Reshaping a nanobody against PqqD

The starting design was a 121-residue nanobody modeled against the strands and neighboring loops of coenzyme PQQ synthesis protein D (PqqD) from Acidobacteriaceae. All structures and binding effects described here were computed, and none has been checked by experiment.

Target sequence: MLTGNTTVQRVSHTIDAEFQDSLIMLDPVRGKYLALNAVGRRIWQLLEEPTTVDRLSATLLMEFDVPPTTCLDETRQLLERLSALELLQIDSHG

Starting nanobody: QVQLVESGGGSVQAGGSLRLSCAASGVISSAPVMGWFRQAPGKQREFVAAIIVLSGSTYYADSVKGRFTITRDNAKNTMYLQMDSLKPEDTAVYYCNAAQLVGPYDLDDYWGQGTQVTVSS

Predicted complex (target, then binder):
């Protein structure tokens, strides 16, 4: 489980295509496609530079009308999914 | 029915050229991304090239950069892979693929049946 101050950054090897408010991603290493909704697309954009779960959540709260605990939980869930797909670099340095 | 149909494979001597075609029909004809993968006997399928349909941006595996060119003819819904300076290690079955967003969070991906490319030394 990622903590709020864990540093994360996305990988750069995916091929990304925007489609409406969604993002379609091709992982050319695994030959797999992934779709992200509007919130997930925004998280992916913010992950271009190293950031933390707390910073991501704070930014999303300013841009979307969602409850703070829901925003944090869903951000963590997406980041854990991206990590399991090897699309996320994690620095758990305390 | 949605189909991706490859053609243009064959046998050629090293240094030669081939042009692969991938015709798309049905909902995949408007797919935002299309690409080529290949699989040699006994190896994992590997990425070759991709094109983002709306922007025209192209991407290539390092092993084919400068030798292969991916293009798309929007009027024909057909993607092409021009393969020049072919090497024996390019021998593989080549697959075209595409993905389409079919719902808010649903993605369908499609693969052709493959076309054999054989490069003799």
């Amino acid at each position: 489980m990622l903590t709020g101050n864990t540093t994360v950054q996305r990988v750069s090897h995916t091929i990304d295509a925007e489609f409406q408010d969604s993002l379609i991603m091709l992982d050319p290493v695994r030959g797999k496609y992934l779709a992200l909704n509007a919130v997930g697309r925004r998280i992916w954009q913010l992950l271009e530079e190293p950031t933390t779960v707390d910073r991501l959540s704070a930014t999303l709260l300013m841009e979307f009308d969602v409850p703070p605990t829901t925003c944090l939980d869903e951000t963590r869930q997406l980041l854990e999914r991206l990590s399991a797909l090897e699309l996320l670099q994690i620095d758990s340095h305390g | 029915q949605v189909q991706l149909v490859e053609s243009g494979g064959g046998s050629v001597q090293a240094g030669g050229s081939l042009r692969l075609s991938c015709a798309a029909s049905g909902v995949i004809s408007s797919a935002p991304v299309m690409g080529w993968f290949r699989q040699a006997p006994g190896k994992q399928r590997e990425f070759v090239a991709a094109i983002i349909v709306l922007s025209g941006s192209t991407y290539y595996a390092d092993s084919v950069k400068g030798r292969f060119t991916i293009t798309r003819d929007n009027a024909k819904n057909t993607m092409y892979l021009q393969m020049d300076s072919l090497k024996p290690e390019d021998t593989a079955v080549y697959y075209c693929n595409a993905a389409q967003l079919v719902g808010p969070y649903d993605l369908d991906d499609y693969w052709g049946q493959g076309t054999q490319v054989t490069v003799s030394s």

Residues are numbered sequentially along each chain, without an antibody numbering scheme. The nanobody's CDR3 gathered around the target's Tyr33 and reached out to Phe19 and Asn37. CDR1 met the target's Phe19, Ile24 and Tyr33, CDR2 covered Ile15 and Ala17, and framework phenylalanines lay against Ile15, Leu26, Pro28 and Gly31. Each candidate carried replacements in the nanobody and was compared with the parent, the best design up to that point.

The first candidate, with proline in place of Ile52 and valine in place of Tyr105, scored level with the parent. Proline only grazed the target's Ile15 and Ala17, where isoleucine had rested. Valine gave up tyrosine's hydrogen bond to the target's Asn37 but touched Leu36, and the backbone of the nanobody's Pro104 gained a hydrogen bond to the target's Ser22. Gains may have offset losses, and the parent stayed.

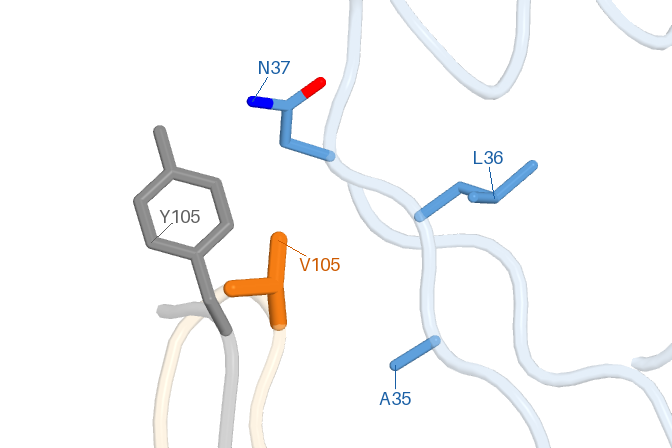
Valine in place of Tyr105 near the target's Leu36 and Asn37, with the old side chain gray, the new one orange and target residues blue. The close-ups each come from a single predicted structure, whose polar contacts are dashed; the text counts only contacts that most of the models share.

Phenylalanine in place of Pro32, together with methionine in place of Leu107, was predicted to be severely damaging. Proline had sat against the target's Phe19 and Ile24, and leucine against Ile24, Tyr33, Leu34 and Ala35. The candidate could not be placed reliably on the target, so its contacts offered no explanation.

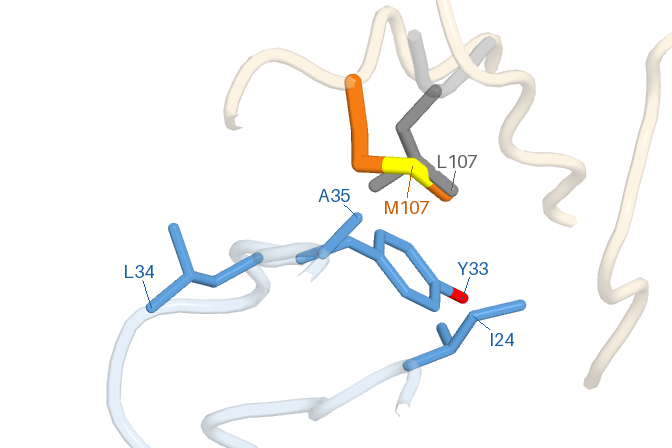
Methionine in place of Leu107, with the target's Ile24, Tyr33, Leu34 and Ala35.

Isoleucine in place of Leu107 and glutamate in place of Asp109 were predicted to be tolerated, with no real gain. Isoleucine held on to the target's Ile24 and Tyr33 but lost Leu34 and Ala35. Glutamate, one carbon longer than aspartate, added a hydrogen bond to the backbone of the target's Tyr33. Neither was adopted here.

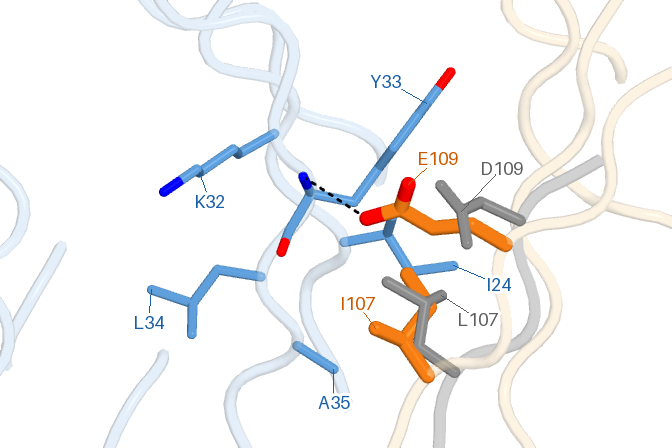
Isoleucine in place of Leu107 and glutamate in place of Asp109, around the target's Ile24, Tyr33 and Ala35.

With phenylalanine in place of Leu107 and lysine in place of Asp109, the next candidate scored far below the parent. No dependable binding arrangement emerged. A bulky ring and a reversed charge had both arrived beside the target's Tyr33, and either could have been responsible.

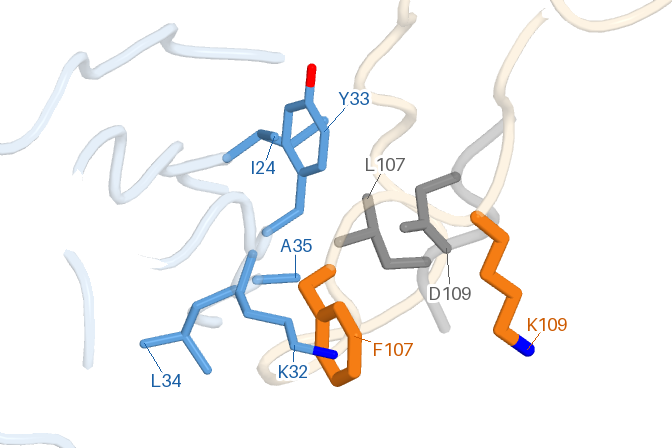
Phenylalanine in place of Leu107 and lysine in place of Asp109, laid onto the earlier design's pose beside the target's Lys32, Tyr33 and Leu34.

A candidate with isoleucine in place of Val33 in CDR1 and glutamate in place of Asp109 outperformed the parent in silico. Valine had reached only the target's Tyr33, whereas isoleucine also met Ile15, Ala17, Ile24, Met25 and Leu26. One extra carbon apparently let it settle into a broad hydrophobic patch. Glutamate again bonded to the target's Tyr33 backbone, but it had appeared earlier without a net gain, which pointed toward isoleucine without isolating it. This became the parent.

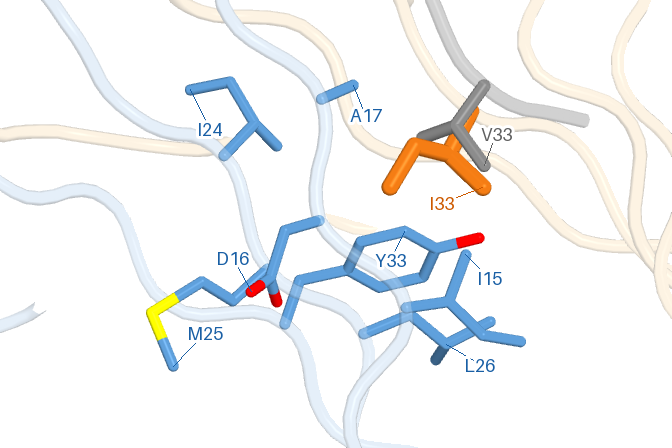
Isoleucine in place of Val33, among the target's Ile15, Ala17, Ile24, Met25, Leu26 and Tyr33.

Threonine in place of Ile28 and phenylalanine in place of Ile52 were predicted to be very harmful. The nanobody's position 28 had no lasting hold on the target either way. The new ring in CDR2 touched the target's Ile15, Asp16 and Ala17, while the nanobody's Ile33 lost Ile15 and Ala17. Phenylalanine may have crowded its neighbor off the patch they shared.

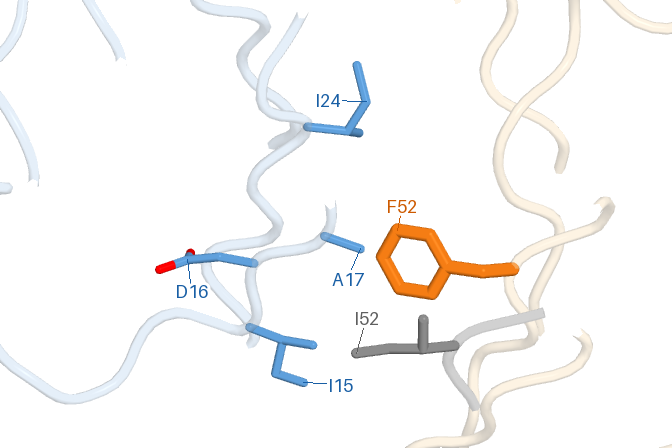
Phenylalanine in place of Ile52, by the target's Ile15, Asp16 and Ala17.

Next came threonine in place of Val53 and arginine in place of Leu54, a pair predicted to be advantageous. Leucine had only brushed the target's Phe19, and neither new CDR2 residue made a consistent contact. Elsewhere, the nanobody's Gln100 took up contact with the target's Phe19 as Ser30 let go, and its Leu101 reached the target's Ser22. Polar side chains generally suit exposed positions, but the contacts did not clearly explain the gain. Both replacements were carried forward.

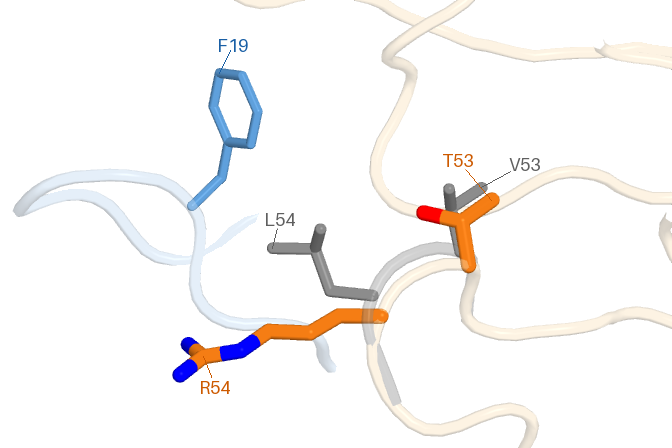
Threonine in place of Val53 and arginine in place of Leu54, with the target's Phe19.

The candidate with phenylalanine in place of Ile52 and leucine in place of Gln100 was predicted to bind much worse. Leucine did not maintain glutamine's contact with the target's Phe19. Phenylalanine moved off the target's Ile15 onto Asp16 and Ile24, and the nanobody's Ile33 lost the target's Ile15, Ala17 and Met25. Seeing a similar disturbance with a different partner strengthened the case for crowding.

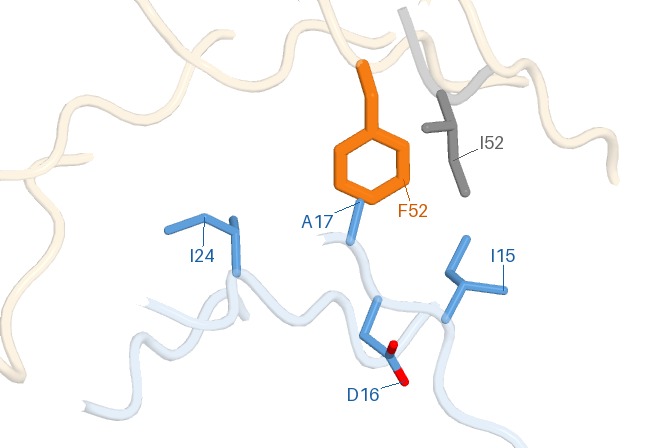
Phenylalanine in place of Ile52, with the target's Ile15, Asp16, Ala17 and Ile24.

Phenylalanine in place of Met34 and glycine in place of Leu107 underperformed in silico. The nanobody's position 34 only skimmed the target's Tyr33, before and after. Glycine, lacking a side chain, reduced leucine's broad contact to a faint touch on the target's Ala35. Other CDR3 contacts with the target's Phe19, Ser22 and Asn37 also went, suggesting a loosened loop.

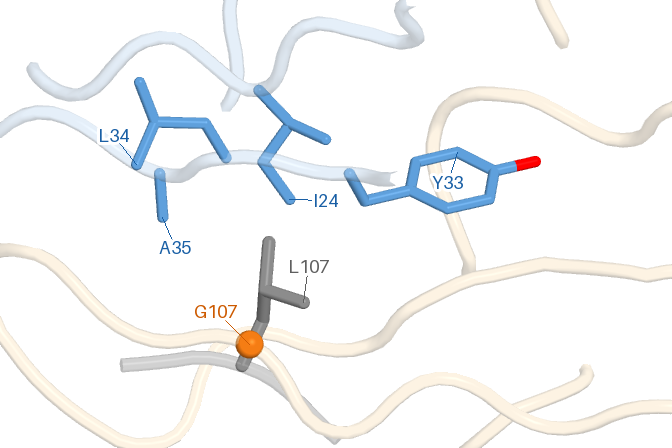
Glycine in place of Leu107, opposite the target's Ile24, Tyr33, Leu34 and Ala35.

Putting tyrosine in place of Asn97 and valine in place of Leu101 gave a candidate that scored far below the parent. Tyrosine reached the target's Leu26 but forfeited asparagine's hydrogen bond to Tyr33. The shorter valine kept the target's Phe19 and Ile24 and lost Ser22. The nanobody's Ile33 and Gln100 also shed contacts, and the damage could not be assigned to either replacement.

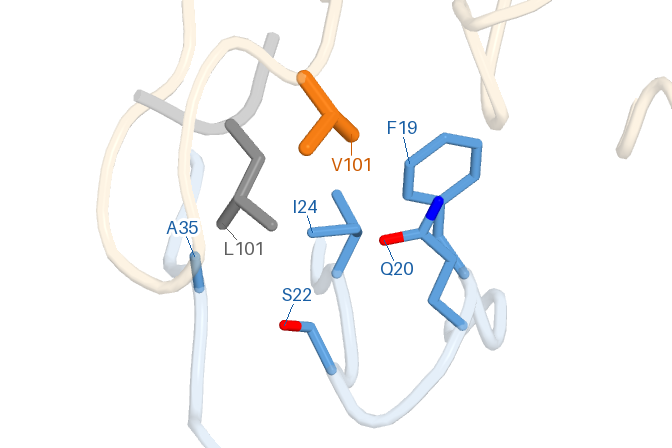
Valine in place of Leu101, near the target's Phe19, Ser22 and Ile24.

Threonine in place of Ala50 and glycine in place of Tyr59 were predicted to be highly damaging. Threonine pressed against the target's Ile15 and Leu26, which alanine had merely grazed, while glycine left Ile15 almost untouched. The nanobody's Ile33 lost the target's Ile15 and Met25. Added bulk may have intruded on the patch, or losing the side chain at 59 may have uncovered its edge.

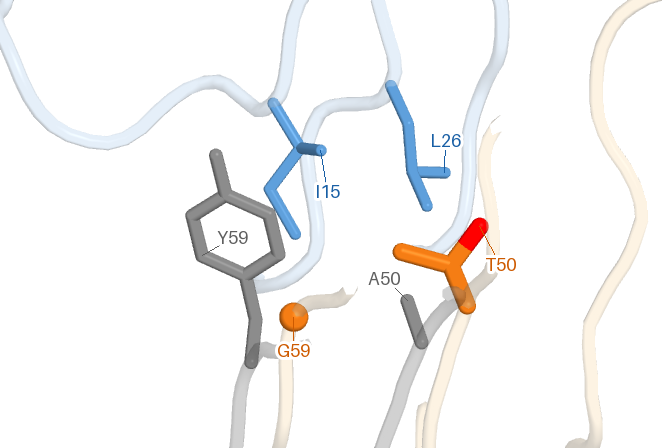
Threonine in place of Ala50 and glycine in place of Tyr59, with the target's Ile15 and Leu26.

With phenylalanine in place of both Leu101 and Tyr105, the nanobody was predicted to bind worse. The ring at 101 kept leucine's contacts and added the target's Ala35, but the neighboring Gln100 lost the target's Phe19. At 105, removing the hydroxyl removed the hydrogen bond to the target's Asn37. Valine had dropped that bond earlier without a net penalty, so its loss was an incomplete explanation.

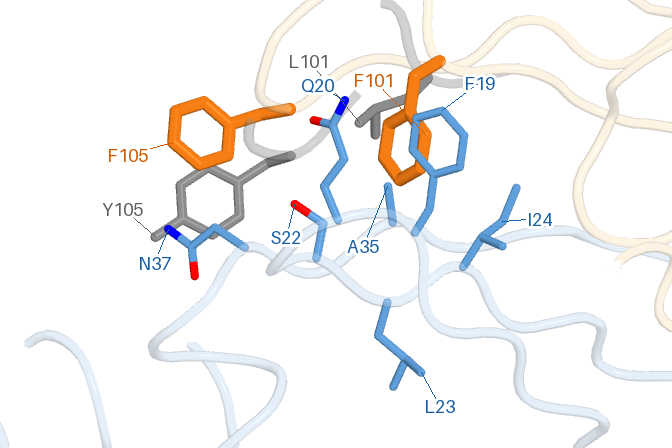
Phenylalanine in place of Leu101 and Tyr105, with the target's Phe19, Ser22, Ala35 and Asn37.

Valine in place of Ile33, paired with isoleucine in place of Leu107, underperformed badly in silico. Valine retreated to the target's Tyr33 alone, while isoleucine at 107 lost only Ile24. Since the latter replacement had been tolerated before, vacating the hydrophobic patch was the likelier cause.

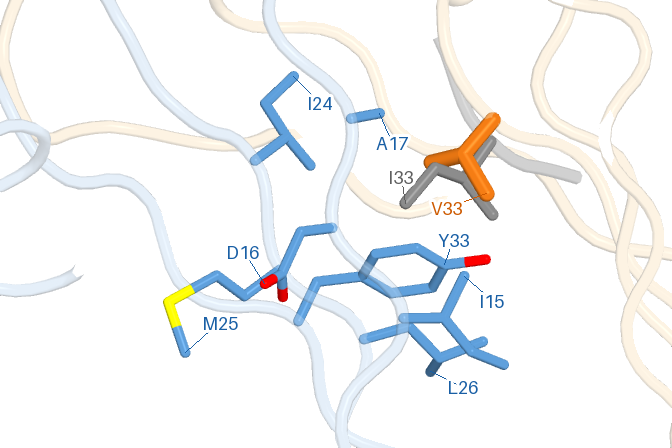
Valine in place of Ile33, facing the target's Ile15, Ala17, Ile24, Leu26 and Tyr33.

Alanine in place of Gly103 and aspartate in place of Tyr105 scored above the parent. Alanine, like glycine, made no stable contact, and aspartate touched the target's Asn37 without tyrosine's hydrogen bond. Between them, the nanobody's Pro104 settled against the target's Asn37 and gained a backbone hydrogen bond to Ser22. That bond had also appeared with valine at 105, so a smaller residue there may have let the loop approach, and alanine may have stiffened it. This candidate became the parent.

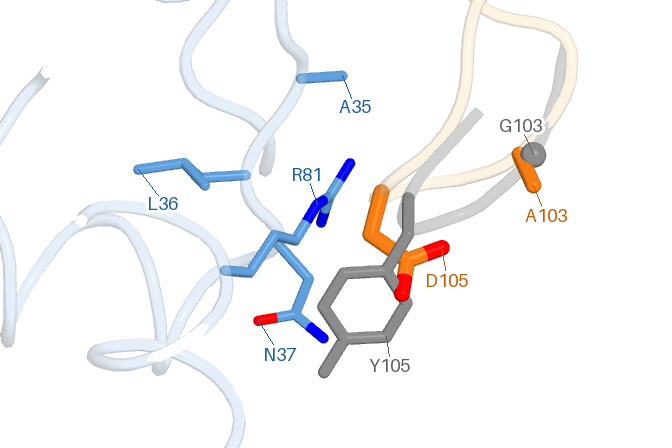
Alanine in place of Gly103 and aspartate in place of Tyr105, with the target's Leu36, Asn37 and Arg81.

Arginine in place of Ala99 and tryptophan in place of Gln100 were predicted to be very harmful. Arginine still touched the target's Tyr33, but tryptophan lost Phe19. The nanobody's Ile33 slipped from the target's Ile15 and Met25, and its Pro104 lost a backbone hydrogen bond with the target's Asn37. So much added bulk plausibly shifted the fit.

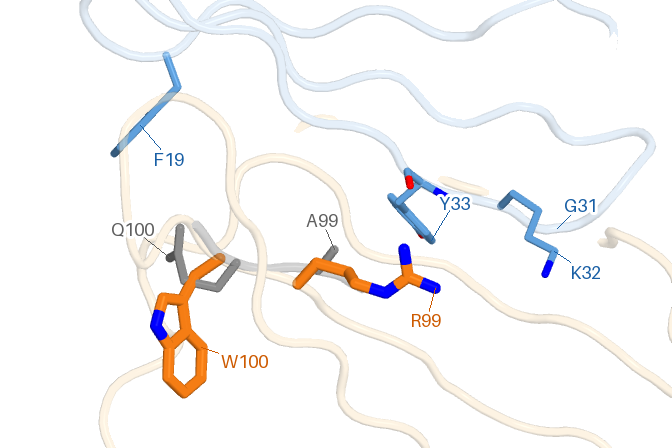
Arginine in place of Ala99 and tryptophan in place of Gln100, near the target's Phe19 and Tyr33.

Aspartate in place of Tyr59 and glutamate in place of Leu107 were predicted to be harmless, scoring about even with the parent. Aspartate still touched the target's Ile15. Glutamate preserved contact with the target's Tyr33, Leu34 and Ala35 and hydrogen-bonded to the Ala35 backbone. Neither position seemed to demand a hydrophobic residue, but the parent was retained.

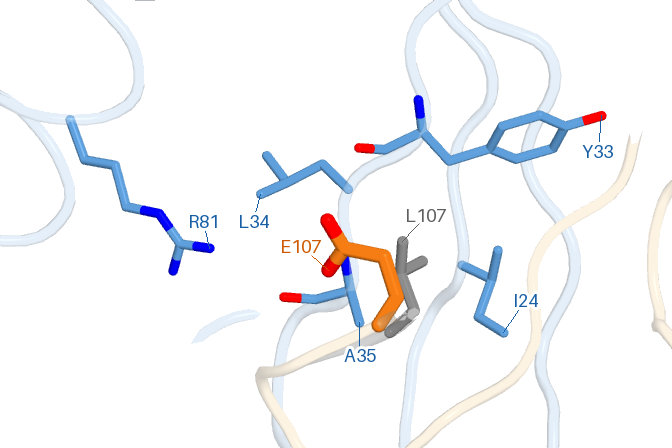
Glutamate in place of Leu107, beside the target's Tyr33, Leu34, Ala35 and Arg81.

The best design overall carried Ile33, Thr53, Arg54, Ala103, Asp105 and Glu109. It was predicted to bind far better than the starting nanobody, with a confidently modeled interface.

Final nanobody: QVQLVESGGGSVQAGGSLRLSCAASGVISSAPIMGWFRQAPGKQREFVAAIITRSGSTYYADSVKGRFTITRDNAKNTMYLQMDSLKPEDTAVYYCNAAQLVAPDDLDEYWGQGTQVTVSS

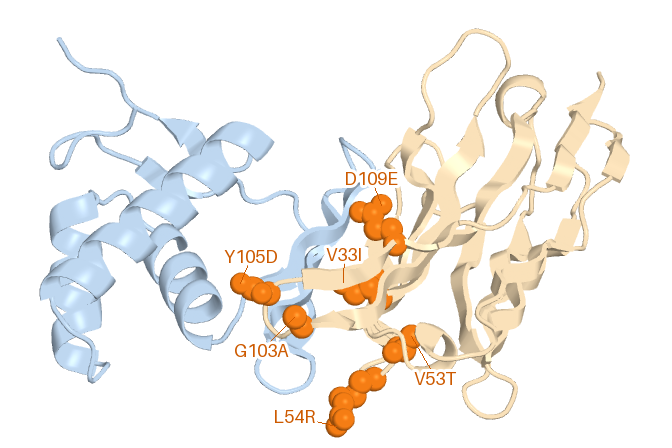
The final complex, with the target pale blue, the nanobody pale orange and side chains that differ from the start as orange spheres.

Against PqqD, the predictions favored filling the hydrophobic patch around the target's Ile15, Ala17, Ile24, Met25 and Leu26 with isoleucine at nanobody position 33, flanked by modest side chains such as Ala50 and Ile52. At the target's Tyr33, they favored a small Ala99 and hydrogen bonds from Asn97 and Glu109, with leucine or glutamate at 107 lying along the adjoining strand. Nanobody Pro32, Gln100 and Leu101 covered the target's Phe19, while Pro104, between Ala103 and Asp105, bonded to the target's Ser22 and Asn37. Polar residues suited nanobody positions 53 and 54.

The predictions argued against shortening the nanobody's Ile33 or putting phenylalanine at 52. Because replacements came in pairs, the other cautions were less certain: glycine at 59 or 107, lysine at 109, and extra bulk at 32, 97 or 99 to 101 appeared only in candidates predicted to bind worse.